# Substitutions in a minibinder against an HTH psq-type protein

A phenylalanine at the end of one target helix, with leucines and isoleucines nearby, marked the hydrophobic part of this binding site. The target was an HTH psq-type domain-containing protein from Opitutae, possibly a single domain of it, and the binder was a 70-residue helical miniprotein. Nothing was measured experimentally: all structures and binding effects are computational predictions.

Target sequence: MDIKKELKYIERVEARLAKKKEDLIEQEKRLQEADSKLDFLFRESGYATPKEFVEALILKFKIKLTPSGRLVKRRKRTKITAELRDSIAKNLANGMSMNAASKYYNVSYAVVVKVKKGQYNHVR

Starting binder: SDEQEEAWRILEAFLNLLKSLIRSGEISLEVAKYGLEAFAKFLEKMYPGVEIDDEDLEEYFEDLEEAAQQ

This is the structural model for those sequences.
Amino acid sequence: MDIKKELKYIERVEARLAKKKEDLIEQEKRLQEADSKLDFLFRESGYATPKEFVEALILKFKIKLTPSGRLVKRRKRTKITAELRDSIAKNLANGMSMNAASKYYNVSYAVVVKVKKGQYNHVR
Amino acid sequence: SDEQEEAWRILEAFLNLLKSLIRSGEISLEVAKYGLEAFAKFLEKMYPGVEIDDEDLEEYFEDLEEAAQQ
């Protein structure tokens, strides 16, 4: 048993965990900031309820509807497969930004965000 | 960019608001989808250079559909 090699391995694991903790703390802070920004937008809107705020936005932006009240659908990109999901996840873990991954794989930014959050783990 | 990520966090906060309104019965699924598209257009005005396309909306429409089934 090489005690020095084991200690160096432990140091690497500790550094990785410390960085993950810092990243999670920063992520929580940014989510709280986003919630506060939405609350500010709602309060500045002057509407009494969130429902009225939502309805006012729909009217303001004149959302296009099909005759059945559905949004106009666009041509879909390639469906997410487990292979594509795993490839995206690997590159994100290796430091590729979400915007870069979206462009590299030619998938929507929302897909990349969902991959990062593990929301395609049911796909086989 | 940082603006893309910030805008997306705000969009997801709004998505959670819509899910809450669906679950409470205050809005329908269809109104929630319209609201999400409207808010996405609002965000594009507020953050120049941010793009939220129809495929992005379709991915989040699935999340709204799941909330309506709960």
């Amino acid at each position: 048993m090489d005690i020095k090699k084991e200690l160096k391995y432990i140091e690497r694991v500790e550094a990785r965990l410390a960085k993950k903790k810092e990243d999670l703390i920063e992520q929580e802070k940014r989510l709280q900031e986003a919630d506060s920004k939405l609350d500010f937008l709602f309060r500045e809107s002057g509407y009494a309820t969130p429902k009225e705020f939502v309805e006012a936005l729909i009217l303001k932006f004149k959302i296009k509807l099909t005759p059945s009240g559905r949004l106009v659908k666009r041509r879909k990109r390639t469906k997410i497969t487990a292979e594509l999901r795993d490839s995206i996840a690997k590159n994100l873990a290796n430091g590729m930004s979400m915007n870069a991954a979206s462009k590299y794989y030619n998938v929507s930014y929302a897909v990349v965000v969902k991959v990062k959050k593990g929301q395609y783990n049911h796909v086989r | 960019s940082d603006e893309q990520e910030e805008a997306w966090r705000i969009l997801e906060a709004f998505l959670n608001l819509l899910k809450s309104l669906i679950r409470s019965g205050e809005i329908s699924l269809e109104v929630a989808k319209y609201g999400l598209e409207a808010f996405a257009k609002f965000l594009e005005k507020m953050y120049p250079g941010v793009e939220i396309d129809d495929e992005d909306l379709e991915e989040y429409f699935e999340d709204l559909e799941e909330a309506a089934q709960q």

Each round altered the best design so far, called the incumbent. Substitutions always refer to the binder.

## Round 1: Ala13→Tyr

Scoring of Ala13→Tyr placed it far below the incumbent in predicted binding. Ala13, in helix 1, had rested against target Asp35 and Leu38, and the variant could not be placed reliably. A space suited to a methyl group probably could not hold an aromatic ring.

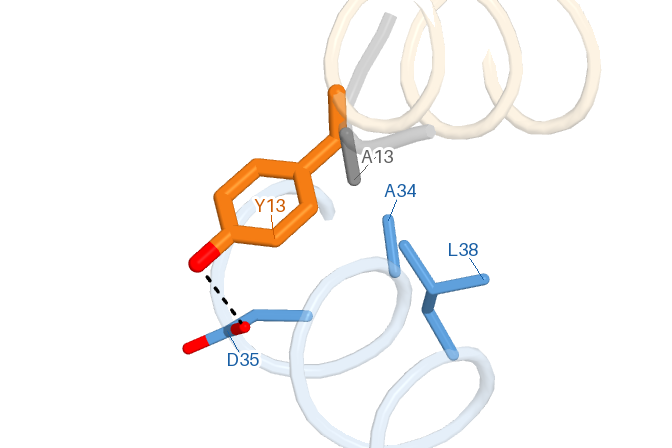
Ala13→Tyr beside target Ala34, Asp35 and Leu38, with the old side chain gray, the new one orange and target residues blue. Each close-up shows one of several predicted models, with close polar atoms joined by dashes; the text counts only contacts that most of the models share.

## Round 2: Phe14→Tyr + Ala38→Arg

With Phe14→Tyr + Ala38→Arg, the predicted grip on the target loosened sharply. Phe14 in helix 1 had nestled among target Leu38, Phe53, Val54 and Leu57, while Ala38 in helix 2 met target Leu57, Ile58, Phe61 and Ile63. No dependable complex emerged. Both substitutions brought polar groups into hydrophobic surroundings, so either could have been responsible.

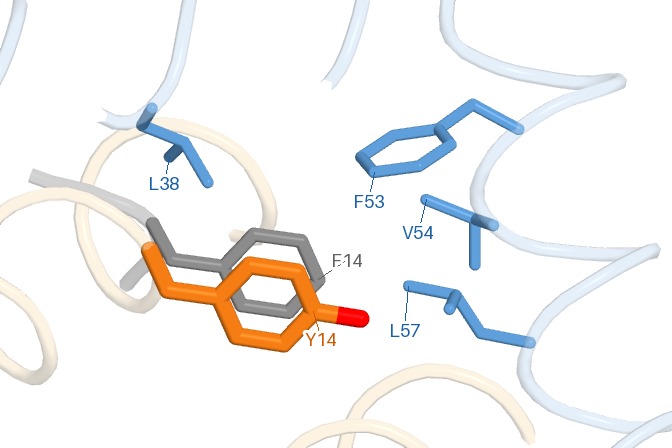
Phe14→Tyr among target Leu38, Phe53, Val54 and Leu57.

## Round 3: Phe14→Asp + Phe42→Tyr

Scoring Phe14→Asp + Phe42→Tyr suggested much poorer binding. Phe42, in helix 2, had covered target Leu41, Leu57 and Phe61, and the variant's placement was uncertain. Burying a carboxylate at position 14 would be costly, although the added hydroxyl at 42 may also have contributed.

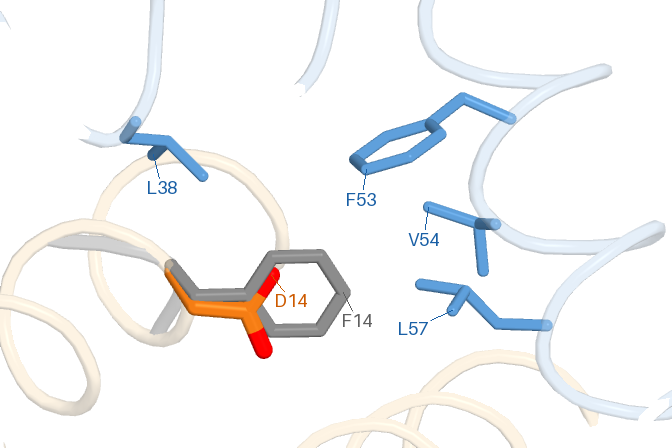
Phe14→Asp, laid onto the earlier design's pose, with target Leu38, Phe53, Val54 and Leu57.

## Round 4: Glu5→Ala + Ala38→Asp

Introduced together, Glu5→Ala + Ala38→Asp were a large predicted setback for binding. Glu5, in helix 1, had leaned on target Met98, and the new contacts could not be modelled with confidence. A charge in Ala38's hydrophobic niche seemed the likelier cause, but the pair did not establish that.

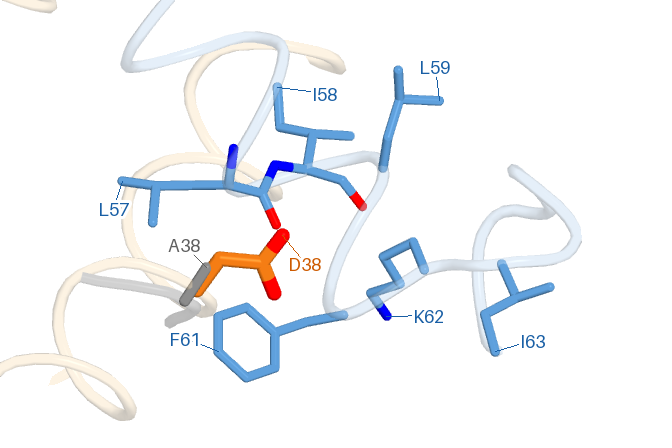
Ala38→Asp near target Leu57, Ile58, Phe61 and Ile63.

## Round 5: Ala38→Gln

Against the incumbent, Ala38→Gln was predicted to lose heavily on binding. No trustworthy arrangement replaced alanine's fit against target Leu57, Ile58, Phe61 and Ile63. Because glutamine is neutral and came alone, this position evidently did not need a charge to be disrupted.

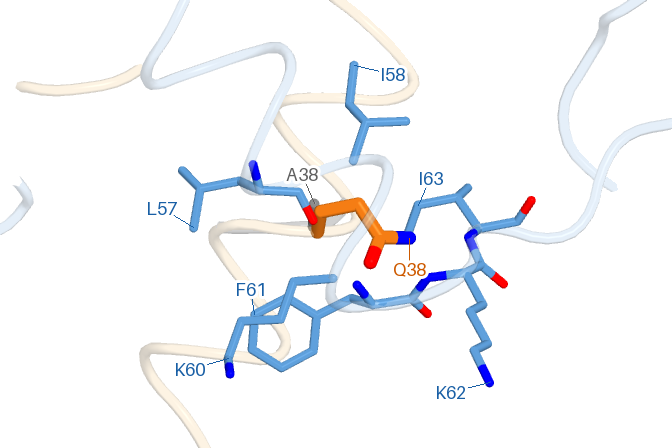
Ala38→Gln, laid onto the earlier design's pose, near target Leu57, Ile58, Phe61 and Ile63.

## Round 6: Ala38→Thr

Scoring of Ala38→Thr put its predicted binding far below the incumbent's, again without a reliable complex. Threonine is fairly small, but it is branched, polar and less favorable in helices. Every replacement tried here was both larger and more polar than alanine, suggesting a tight, water-excluding fit without separating size from polarity.

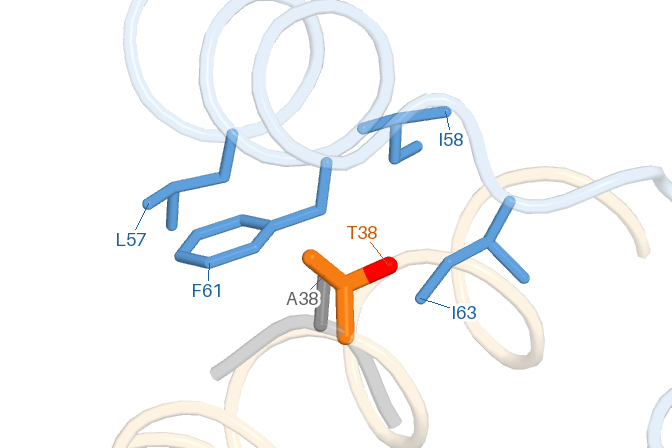
Ala38→Thr against target Leu57, Ile58, Phe61 and Ile63.

## Round 7: Gln4→Arg

The modelled grip of the Gln4→Arg variant tightened, and it became the incumbent. Near the start of helix 1, arginine kept glutamine's contact with target Tyr109 and added a hydrogen bond to target Asn99. Its longer reach plausibly explained the gain, which came despite binder Glu55 losing contact with target Ser108.

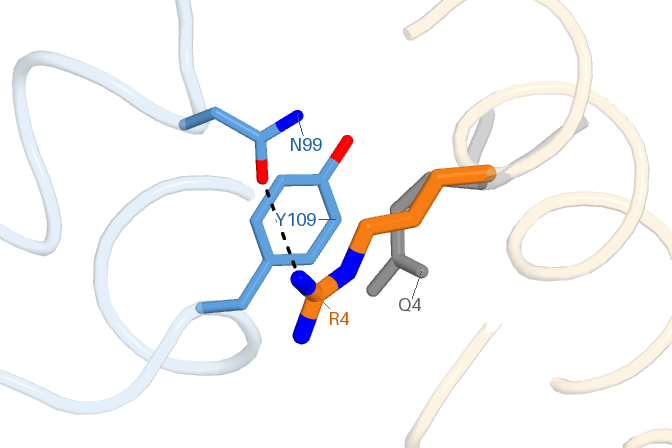
Gln4→Arg with target Asn99 and Tyr109.

## Round 8: Arg9→Glu

Scoring Arg9→Glu suggested essentially unchanged binding, so it was not kept. Arg9, in helix 1, had lain against target Arg30 and Leu31, close to the former's like charge. Glutamate formed a salt bridge with Arg30 but gave up Leu31. Better charge pairing may simply have offset poorer packing.

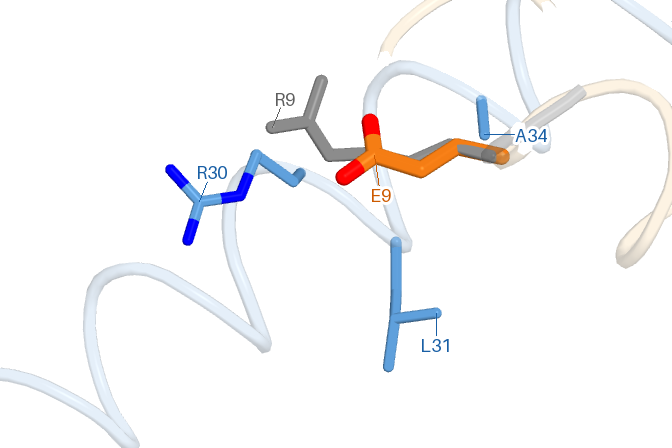
Arg9→Glu near target Arg30, Leu31 and Ala34.

## Round 9: Leu21→Phe + Asp56→Phe

Introduced into this binder, Leu21→Phe + Asp56→Phe were a severe setback for predicted binding. Leu21 in helix 1 had touched target Pro50, and Asp56 in helix 3 had hydrogen-bonded to the backbone of target Tyr109 and Ala110. The variant's position was unresolved. Phenylalanine's side chain cannot make those bonds, though crowding at 21 was also possible.

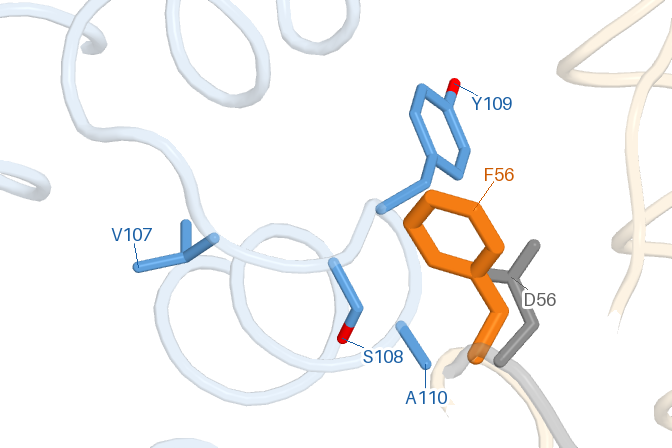
Asp56→Phe beside target Ser108, Tyr109 and Ala110.

## Round 10: Glu58→Gln

Against the incumbent, Glu58→Gln likely tied on computed binding and was set aside. Glu58, in helix 3, had only grazed Lys73, Arg75 and Lys76 in a target loop, and glutamine merely brushed Arg75. The negative charge apparently contributed little at such loose contact.

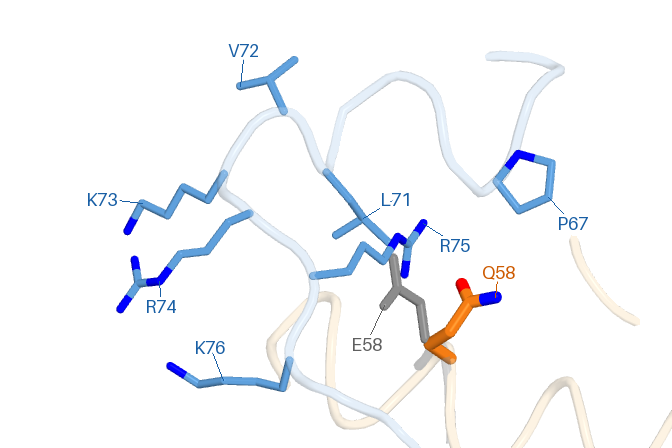
Glu58→Gln beside the target loop containing Lys73, Arg75 and Lys76.

## Round 11: Glu5→His

Scoring of Glu5→His placed it below the incumbent in predicted binding. Histidine preserved the contact with target Met98 and added a hydrogen bond to target Tyr109. These contacts did not explain the decline, a reminder that an extra hydrogen bond need not be a net gain.

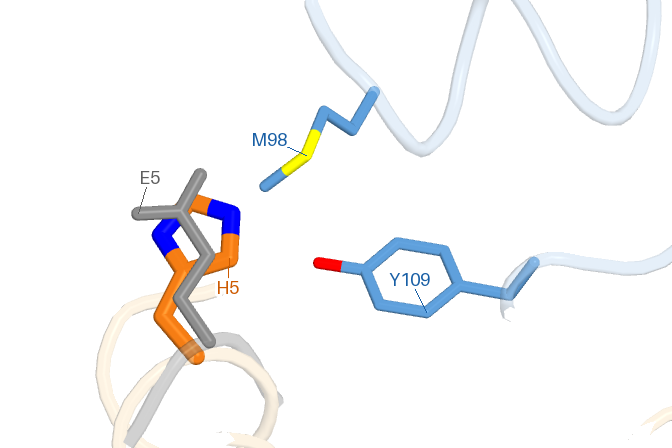
Glu5→His with target Met98 and Tyr109.

## Round 12: Leu18→Gly + Ile27→Phe

With Leu18→Gly + Ile27→Phe, the predicted grip loosened greatly. In the loop after helix 1, Phe27 extended isoleucine's contact with target Lys51 to target Val54 and Glu55. Gly18, however, lost leucine's hold on Val54, while binder Phe14 and Leu21 lost target Phe53 and Pro50, respectively. Glycine may have left a cavity and destabilized helix 1, or the new ring may have displaced it.

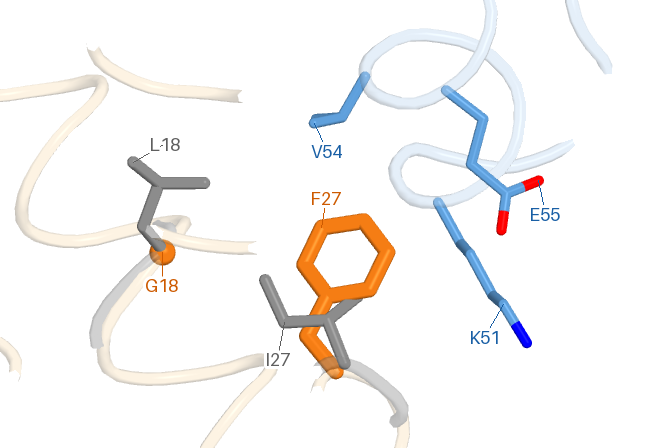
Leu18→Gly + Ile27→Phe near target Lys51, Val54 and Glu55.

## Round 13: Glu58→Lys

Scoring Glu58→Lys suggested poorer binding. Where glutamate had skimmed the basic target loop, lysine made no lasting contact, and binder Glu59 and Tyr60 lost their packing against target Lys114. Since neutral glutamine had been tolerated, repulsion from the loop was a reasonable inference.

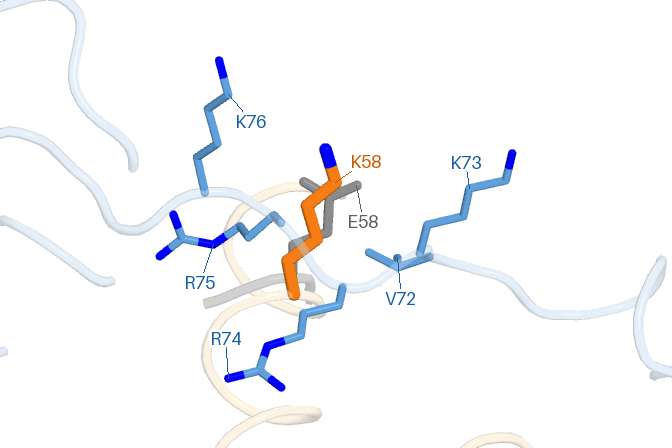
Glu58→Lys near target Lys73, Arg74, Arg75 and Lys76.

## Round 14: Asp56→Trp

Introduced alone, Asp56→Trp was a predicted setback for binding. Tryptophan lay against target Tyr109 and Ala110, but aspartate's hydrogen bonds to their backbone gave way to a backbone-mediated bond with target Ser108. Binder Trp8 and Tyr60 also lost contact with Ala110. Despite gains elsewhere, bulk seemed a poor substitute for a compact hydrogen-bond acceptor.

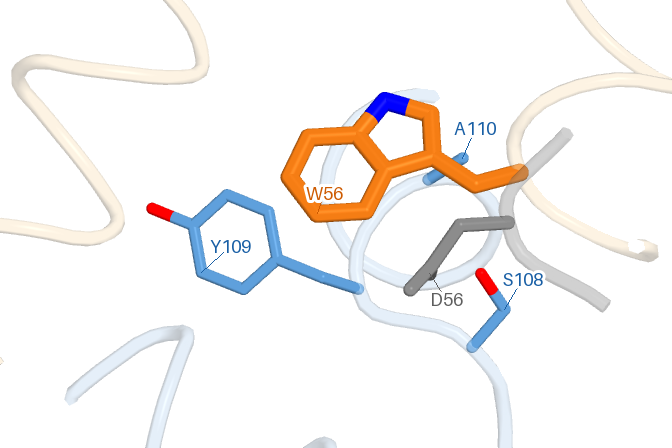
Asp56→Trp against target Ser108, Tyr109 and Ala110.

## Round 15: Glu58→Tyr

Against the incumbent, Glu58→Tyr likely won on computed binding and was carried forward with Arg4. In place of glutamate's glancing contacts, tyrosine settled against target Val72 and Arg74 and hydrogen-bonded to the backbone of target Lys73. A broad ring with a polar tip apparently engaged this loop as glutamate, glutamine and lysine had not.

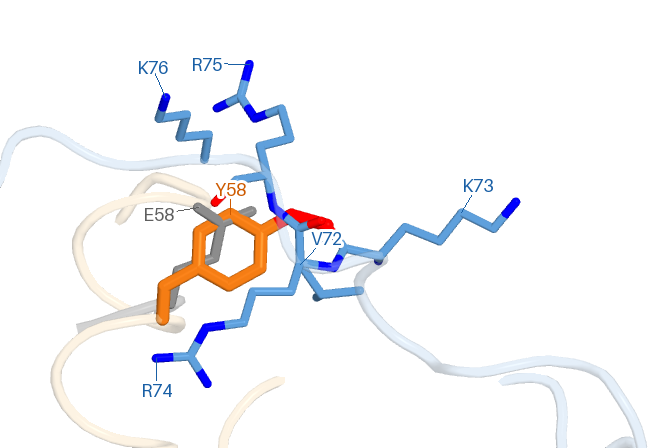
Glu58→Tyr with target Val72, Lys73 and Arg74.

## Round 16: Glu30→Gln + Tyr34→Pro

Scoring of Glu30→Gln + Tyr34→Pro placed the pair above the incumbent in predicted binding, and both helix 2 substitutions were kept. Glu30 had no persistent contact, whereas glutamine lightly touched target Leu65, Thr66 and Pro67. Pro34 retained tyrosine's contacts with target Ile58, Ile63 and Leu65 and added target Gly69.

Elsewhere, binder Glu37 met target Arg70, binder Asp54 formed a salt bridge with that arginine, and binder Leu57 reached target Leu71. Proline often disrupts helices, but its compactness may have let the target loop approach. Neither substitution was tested alone, so the credit belonged to the pair.

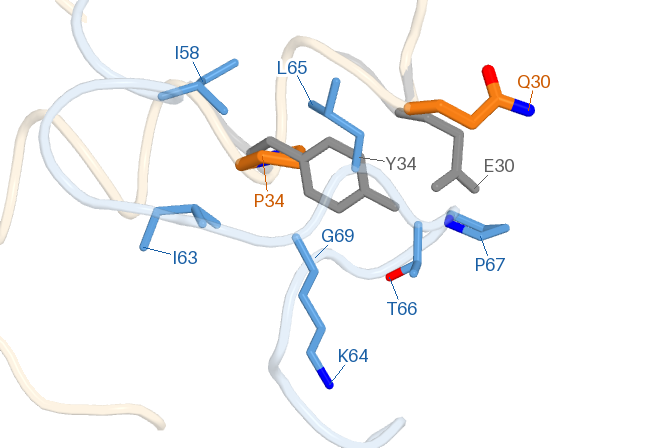
Glu30→Gln + Tyr34→Pro beside target Ile58, Ile63, Leu65, Thr66, Pro67 and Gly69.

## Round 17: Arg9→His

The predicted grip of the Arg9→His variant loosened. Histidine still touched target Arg30 and Leu31 and removed the close pairing of like charges. However, binder Pro34 lost target Gly69, and binder Glu37 lost its packing against target Arg70. The local contacts offered no clear explanation.

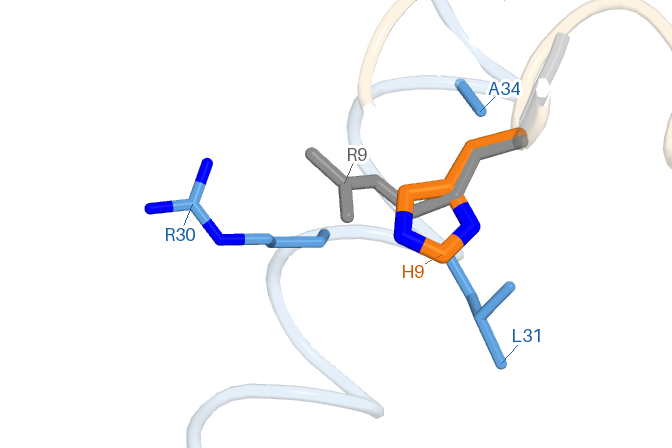
Arg9→His near target Arg30, Leu31 and Ala34.

## Round 18: Arg9→Lys

Scoring Arg9→Lys suggested poorer binding, and the incumbent stayed. Lysine touched target Arg30 but lost Leu31, as glutamate had, without a compensating salt bridge. Lost packing may have mattered, though it could not account for histidine's result.

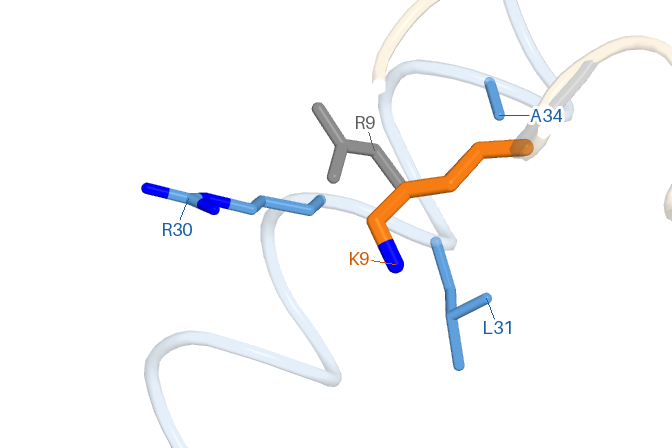
Arg9→Lys near target Arg30, Leu31 and Ala34.

## The best design

The best design came from round 16 and carried Gln4→Arg + Glu30→Gln + Tyr34→Pro + Glu58→Tyr. Its predicted binding was far better than the starting binder's, and its interface was modelled with confidence. In this complex, binder Tyr58 hydrogen-bonded to the backbone of target Val72 rather than Lys73.

Final binder: SDEREEAWRILEAFLNLLKSLIRSGEISLQVAKPGLEAFAKFLEKMYPGVEIDDEDLYEYFEDLEEAAQQ

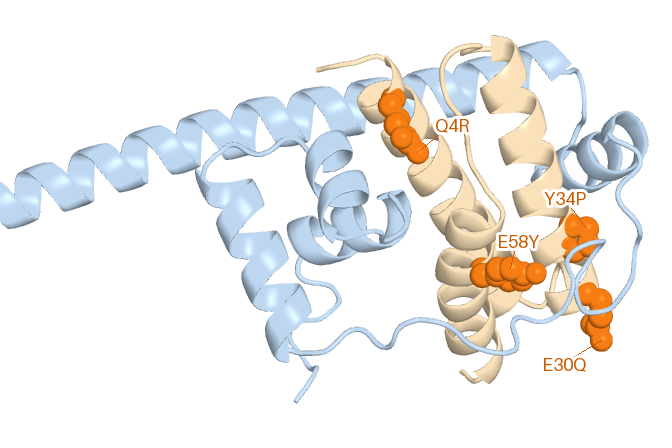
The final complex, with the target pale blue, the binder pale orange and side chains that differ from the start as orange spheres.

## What this target wants from a binder

The predictions favored a close hydrophobic fit over target Leu38, Leu41, Val54, Leu57, Ile58 and Phe61. The clearest requirements were alanine at binder positions 13 and 38. Binder Phe14, Leu18, Leu21 and Phe42 also appeared worth preserving, although each was changed only in a pair.

Around that core, the predictions favored binder Arg4 reaching target Asn99, binder Asp56 bonding to the target backbone at Tyr109 and Ala110, and binder Tyr58 lying along the basic target loop. Gln30 and Pro34 were favored together. Acidic binder residues complemented the target's positive charges, including Asp54 at Arg70, Glu55 at Arg74 and Glu59 at Lys114, though these pairings were not tested directly.

The predictions disfavored a bulky ring at binder position 13 or 56, larger polar side chains at 38, lysine at 58 and histidine at 5. At position 9, they favored keeping arginine over histidine or lysine despite the nearby like charge, with glutamate roughly equivalent in an earlier design.